The binder covered a patch of phthalate dioxygenase reductase, from Actinomycetes, built mostly from loops and short stretches of strand. Acidic side chains, nonpolar groups and exposed backbone lay side by side there, and the binder, an 86-residue miniprotein, faced them with its first and fourth helices.

The target sequence, which may be one domain of the enzyme: MSSTKPETTGNGTGNKPFSVYLALSEKEYEVPADKSILKVLEEAGESVISSCQEGTCGTCETPVLSGTVDHRCRVLDDEEREANDTMMICVSRACGNRLELDM

The starting binder: NEKREKLRELFERMREFVVKMIRRLGRKHGNEEEAERYVRMLKDSSIEAFLEVRKDEDESLSELARRLRGWFEAHFNYIRKKLLAQ

Predicted structure:
Amino acid sequence: MSSTKPETTGNGTGNKPFSVYLALSEKEYEVPADKSILKVLEEAGESVISSCQEGTCGTCETPVLSGTVDHRCRVLDDEEREANDTMMICVSRACGNRLELDM
Amino acid sequence: NEKREKLRELFERMREFVVKMIRRLGRKHGNEEEAERYVRMLKDSSIEAFLEVRKDEDESLSELARRLRGWFEAHFNYIRKKLLAQ
């Protein structure tokens, strides 16, 4: 019975904002607490892969180059989450202030 | 040249990444044998097939990368629909 932890962050309502850097596009974006990475990138005109937006289909998976992922998807198992080399940008966020993605 | 080599490296990374996505989908839905068939089809793909569709030699690496992601997205979405229709 490990109880633990927190995929929930926070304070009831809130996620924390953070920035994301797209290494191939060489652009940085701010992700506010009320939008997903996917939504921010779509609104900016980036080409993103998306289907369900719920973290269950795996279509939004994106490689992570740096930064610690706050995993909120239901697709990755514990070992995959600990590897911290991929994330579902439709639902997952950052533990710190910044992520760098291979896109 | 340098741009072509970087594009080939990107193609290979994206292909391996999509292979991993397909395998997870097969495991999650009990379709591992069928997923491996799609993995084989994808591993037989080459950047030359992608490049044959294009003749515009002036595109930047960033533009080519975006189109390459779209090419893999289309293949993954097709495969996903087939695996989930089981």

All structures here were modeled, so every effect on binding is a prediction, not a measurement. Each candidate carried one or more mutations in the binder and was compared with the parent sequence, meaning the best design up to that point.

The first candidate was Arg24→Asp, in helix 1. The arginine formed salt bridges with the target's Glu61 and Glu80 and rested against its Leu76. Next to the parent sequence, this variant was predicted to bind far worse. No reliable pose emerged, plausibly because a negative charge now faced acidic partners.

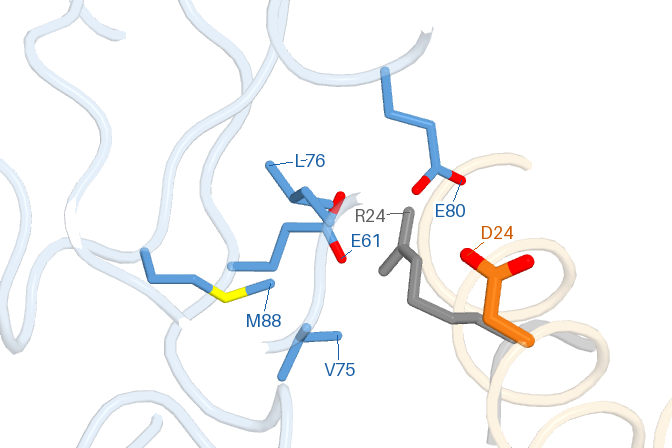
Arg24→Asp laid onto the parent's pose near target Glu61 and Glu80, with the old side chain gray, the new one orange and target residues blue. Dashes in these pictures mark polar contacts in a single prediction; the description keeps to bonds found in a majority of the models.

Arg24→Phe came with Phe76→Ile, replacing the same arginine and a helix 4 ring that lay against target Thr59. My read on the pair was a large loss in predicted affinity. The binder again had no dependable placement. Phenylalanine cannot form salt bridges, which fits a need for positive charge at position 24, though Ile76 may have contributed.

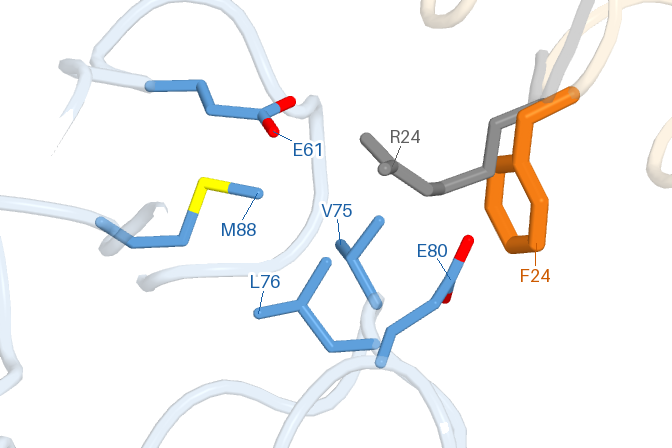
Arg24→Phe laid onto the parent's pose near target Glu61, Leu76 and Glu80.

Met21→Leu and Leu25→Phe both fell in helix 1. The methionine leaned on target Glu61, while the leucine had no steady contact. Set against the parent sequence, the variant's predicted binding was inferior. With no trustworthy pose to inspect, I could not tell which mutation was responsible.

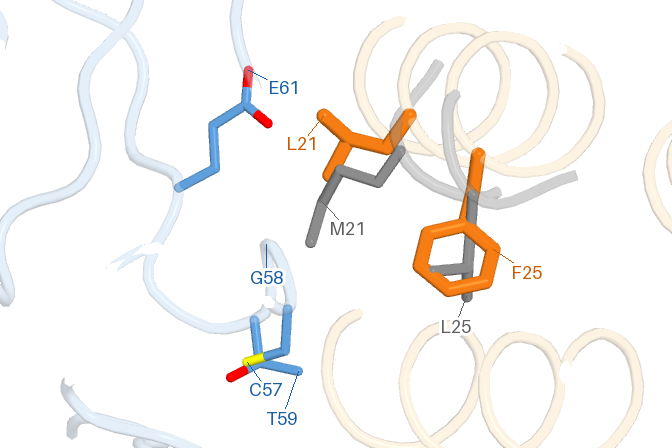
Met21→Leu and Leu25→Phe near target Gly58, Thr59 and Glu61.

Met21→Gln changed that methionine beside target Glu61 on its own. This variant was predicted to bind better than its parent. Glutamine kept the contact and added hydrogen bonds to Glu61 and the target's Gly58 backbone. An amide of similar reach apparently suited these polar groups, even though binder Phe17 lost touch with target Thr86, and binder Arg66 with target Ser47. Gln21 was carried forward.

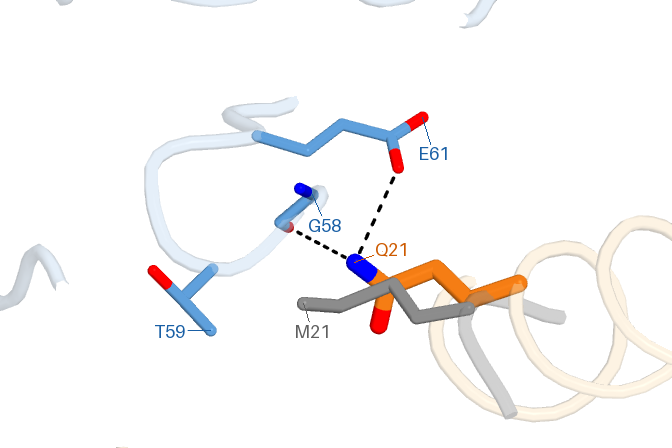
Met21→Gln beside target Gly58, Thr59 and Glu61.

Val18→Thr in helix 1 and Gly70→Ile in helix 4 replaced residues with no steady target contact. I read this as a probable gain in predicted affinity. Thr18 stayed out of the interface, and Ile70 just grazed target Ser47. Replacing glycine can steady a helix, but such sparse contacts explained little. Both mutations stayed.

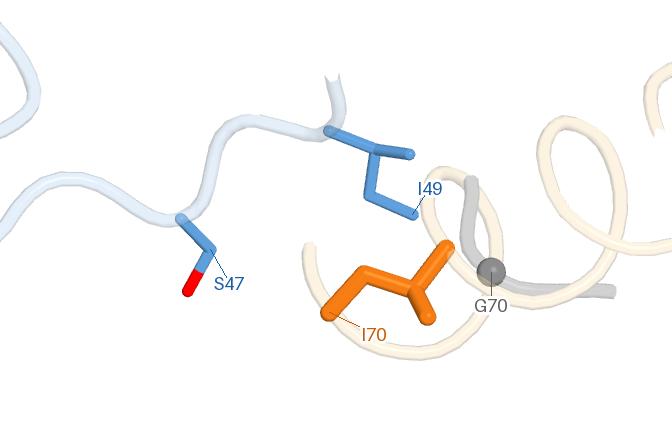
Gly70→Ile near target Ser47 and Ile49.

Next came Gln21→Leu with Lys28→Glu. The glutamine hydrogen-bonded to target Glu61, and in this parent the lysine, further along helix 1, bonded to the target's Val75 backbone. In the comparison, predicted binding proved far inferior, and the pose became uncertain. Neither new side chain normally donates a hydrogen bond, so either could have done the damage.

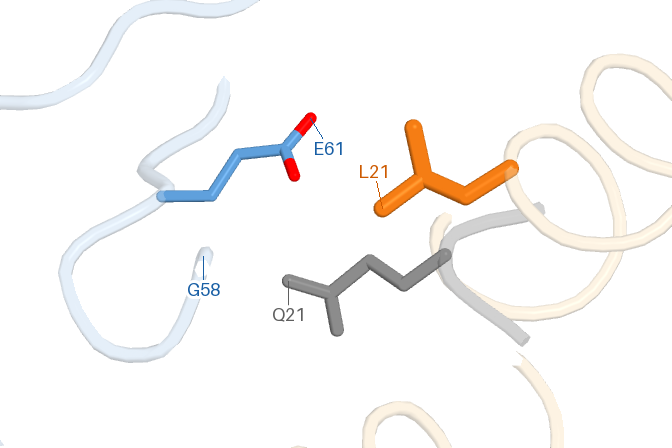
Gln21→Leu beside target Gly58 and Glu61.

Phe17→Met was paired with Lys28→Gly. The phenylalanine, in helix 1, lay across target Glu61, Thr62 and Pro63, and the lysine held the Val75 backbone. The variant was expected to bind far worse than the parent sequence. Met17 no longer reached Thr62, and Gly28 made no lasting contact. Binder Arg27 also lost its salt bridge to target Glu80, and binder Arg69 its bond to the target's Ser47 backbone, suggesting a wider loosening.

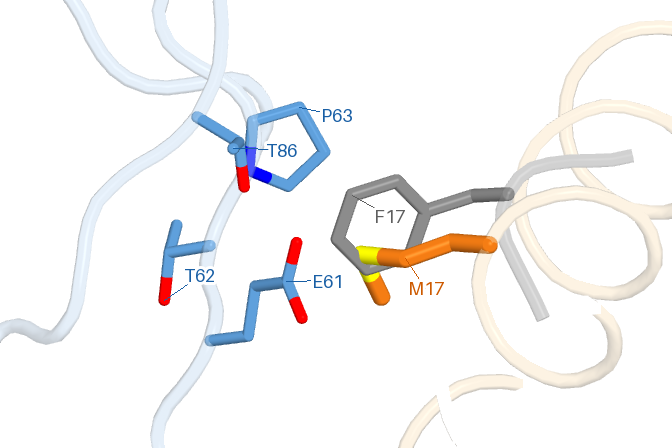
Phe17→Met against target Glu61, Thr62, Pro63 and Thr86.

Another candidate combined Phe17→Met with Arg69→Lys. That helix 4 arginine bonded to the target's Ser47 backbone and rested on its Met103. My reading was a large drop in predicted affinity. Met17 again missed target Thr62, and Lys69 only brushed its former partners, although binder Gln21 regained a bond to the target's Gly58 backbone. Flexible methionine may fit this spot poorly, but it was never tested alone.

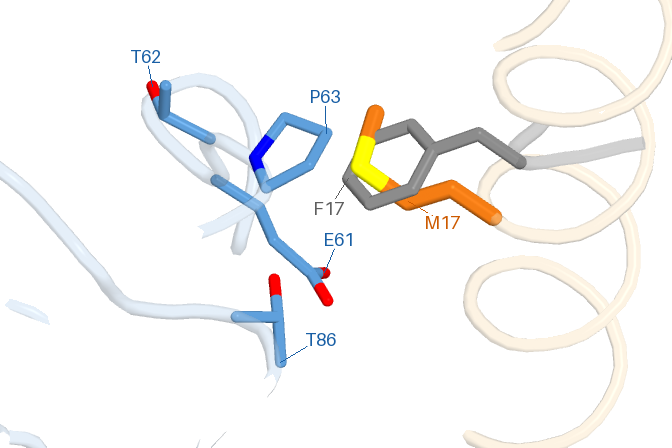
Phe17→Met and the neighboring target residues Glu61, Thr62 and Pro63.

Met14→His altered a helix 1 residue that lightly touched target Leu24. Measured only by its model, the variant's predicted binding was inferior to the parent's. The histidine found no steady partner, so in this setting it may have given up a small nonpolar contact for nothing.

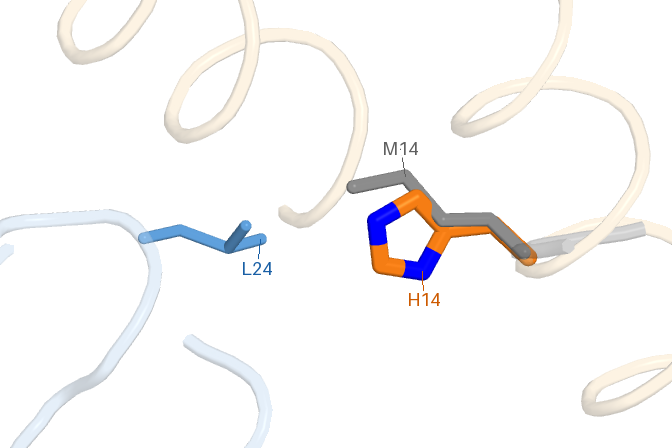
Met14→His near target Leu24.

Lys6→Arg and Lys20→Arg in helix 1 arrived with Ser62→Ala and Arg66→Ala in helix 4. Of the old residues, only Arg66 touched the target, at Ser47 in this parent. The variant was predicted to bind better. Arg20 formed a salt bridge with target Asp85, Ala62 skimmed target Leu24 and Ser25, Ala66 kept faint contact with Ser47, and Arg6 made none. The new charge pair was a plausible cause, though not an isolated one. All four were kept.

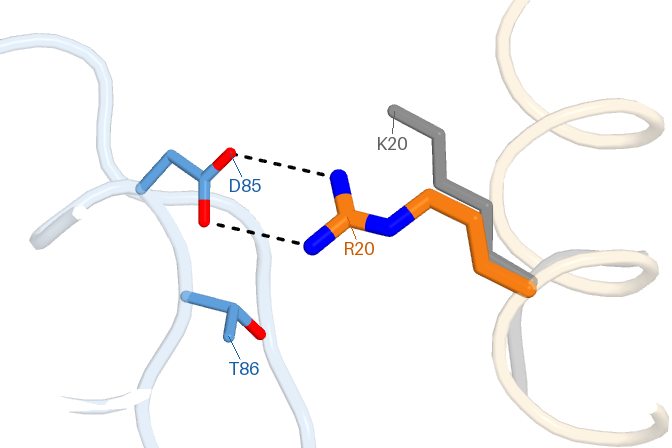
Lys20→Arg near target Asp85 and Thr86.

Phe17→Lys and Asn77→Gln changed the ring lying over target Glu61, Thr62 and Pro63 and a helix 4 residue that grazed target Thr59. This looked to me like a large loss in predicted affinity. Lys17 bonded to the Glu61 backbone but let go of Thr62 and Pro63. Gln77 and binder Glu73 both bonded to Thr59, while binder Arg27 switched from target Glu80 to target Asp77. The extra hydrogen bonds apparently could not make up for the lost nonpolar cover.

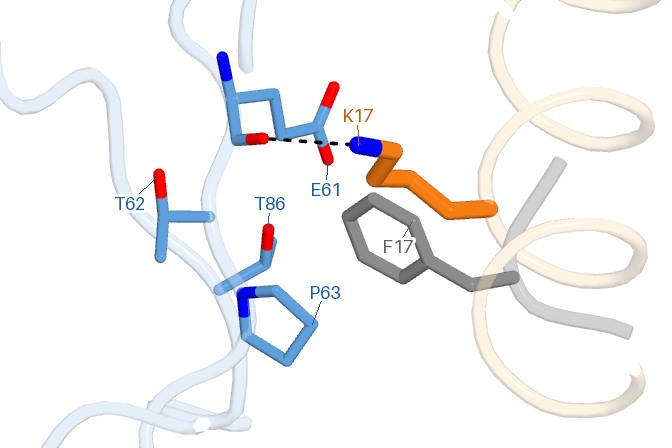
Phe17→Lys beside target Glu61, Thr62 and Pro63.

Leu10→Phe accompanied Asn77→Ile. The leucine, in helix 1, sat against target Leu24, and the asparagine was marginally in contact with target Thr59. Against the parent sequence, predicted binding came out superior. Phe10 reached target Asp102 as well as Leu24, Ile77 settled against target Ile49 and Thr59, and binder Arg80 met target Cys57. Fuller packing on both helices was the likely reason, and the pair went forward.

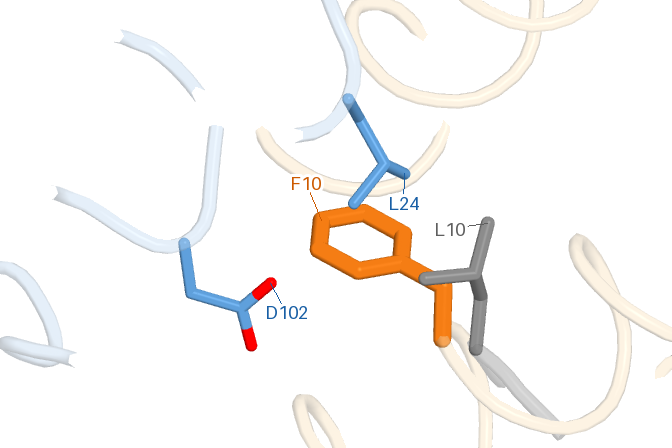
Leu10→Phe near target Leu24 and Asp102.

Phe10→Ser, Met14→His, Phe17→Leu and Glu73→Gln were made together. Phe10 touched target Leu24 and Asp102, and Met14 by now had no steady partner. Phe17 covered target Glu61, Thr62 and Pro63, while Glu73, in helix 4, lay against target Ile49. The variant was predicted to bind better than its parent, and it became the new parent sequence.

Ser10 kept Leu24 and hydrogen-bonded to Asp102. His14 rested on Pro63 and bonded to the Asp102 backbone, and Leu17 held the ring's contacts while adding target Thr86. Gln73 stayed on Ile49 and bonded to the target's Thr59 backbone. Binder Arg13 gained packing against target Leu65 and Asp102, though binder Arg27 lost its bridge to target Glu80. Since histidine alone had been unfavorable, its smaller new neighbors may have given it room to engage, but no single mutation could be credited.

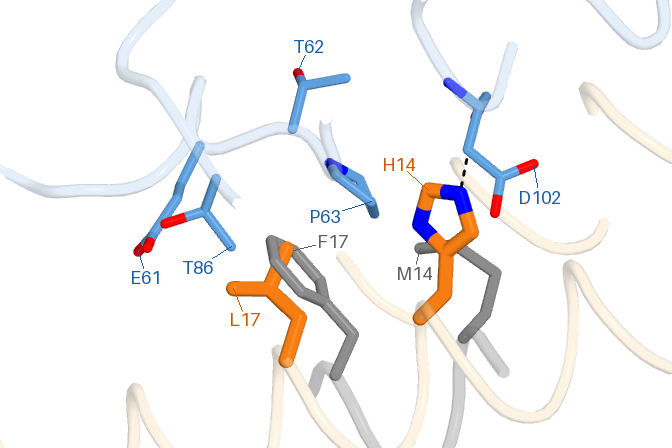
Phe17→Leu and Met14→His near target Glu61, Thr62, Pro63, Thr86 and Asp102.

Lys55→Arg, in a loop, and Lys82→Glu, in helix 4, replaced lysines with no regular target contact. My read was probably no real difference in predicted affinity. The new residues also stayed clear of the target, which may be why even a charge reversal went unnoticed. Neither was kept.

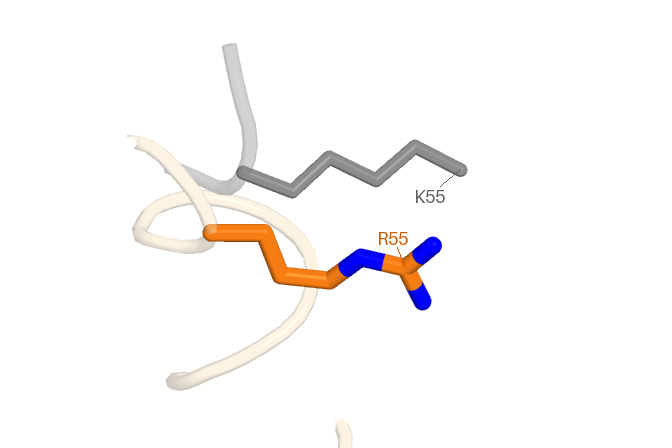
Lys55→Arg, with no target residue close enough to be drawn.

Glu9→Arg was tried with Ile70→Val. The helix 1 glutamate had no steady partner, while the isoleucine now rested against target Ile49. The variant's predicted binding was indistinguishable from the parent's. Arg9 made no lasting contact, and the shorter Val70 only brushed target Ser47 and Ile49, suggesting some tolerance in size there. The parent sequence stood.

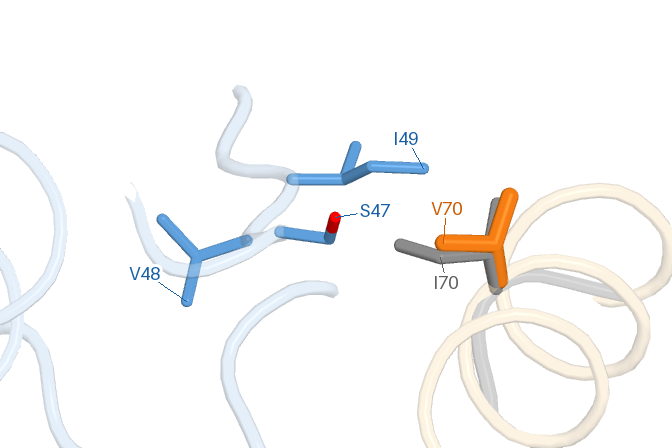
Ile70→Val near target Ser47, Val48 and Ile49.

Ser10→Asp, Arg13→Asp, Leu17→Ile and Gln21→Leu ran along one face of helix 1. Ser10 hydrogen-bonded to target Asp102, and Arg13 formed a salt bridge with it. Leu17 covered the target's Pro63 patch, and Gln21 bonded to target Gly58 and Glu61. This variant was predicted to bind far worse, and it had no convincing pose. Aspartates facing Asp102 would be expected to repel it, and leucine could not make glutamine's bonds, although the effects could not be separated.

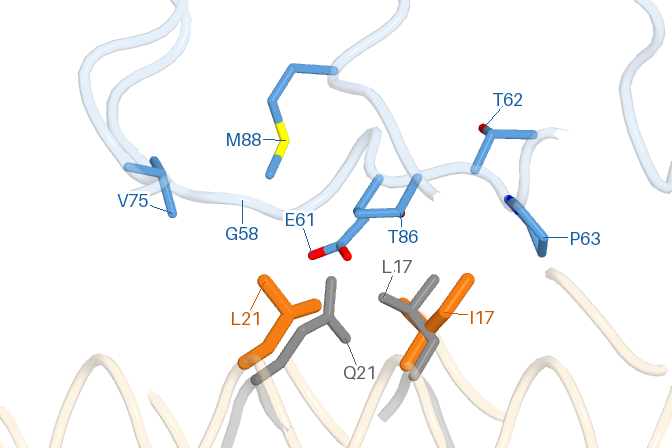
Leu17→Ile and Gln21→Leu near target Gly58, Glu61, Thr62 and Pro63.

The best design overall was the candidate that introduced Ser10, His14, Leu17 and Gln73. Its modeled interface was confident, and it was predicted to bind far better than the starting binder.

Its sequence: NEKRERLRESFERHRELTVRQIRRLGRKHGNEEEAERYVRMLKDSSIEAFLEVRKDEDESLAELAARLRIWFQAHFIYIRKKLLAQ

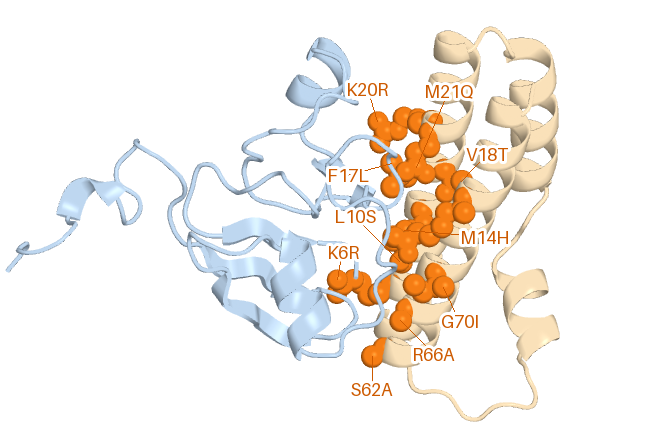
The final complex, with the target pale blue, the binder pale orange and side chains that differ from the start as orange spheres.

The predictions favored positive charge along helix 1, facing the target's acids: binder Arg24 with Glu61 and Glu80, Arg20 with Asp85, and Arg13 with Asp102. They also favored hydrogen-bonding side chains, most clearly binder Gln21 at target Gly58 and Glu61. Binder Ser10 and His14 served that role at target Asp102, but were favored only as part of a group. Binder position 17 suited a nonpolar residue, leucine or phenylalanine, spanning target Glu61, Thr62 and Pro63.

On helix 4, the favored design placed binder Ile70, Phe76 and Ile77 over the target's Ile49 and Thr59 region, while binder Arg69, Gln73 and Arg80 bonded to the backbone of target Ser47, Thr59 and Cys57, respectively.

The predictions argued most directly against an acid at binder position 24. Acids at 10 and 13, leucine at 21, methionine or lysine at 17, and replacements of Lys28 or Arg69 appeared only in unfavorable combinations, so they call for caution even though none was tested alone.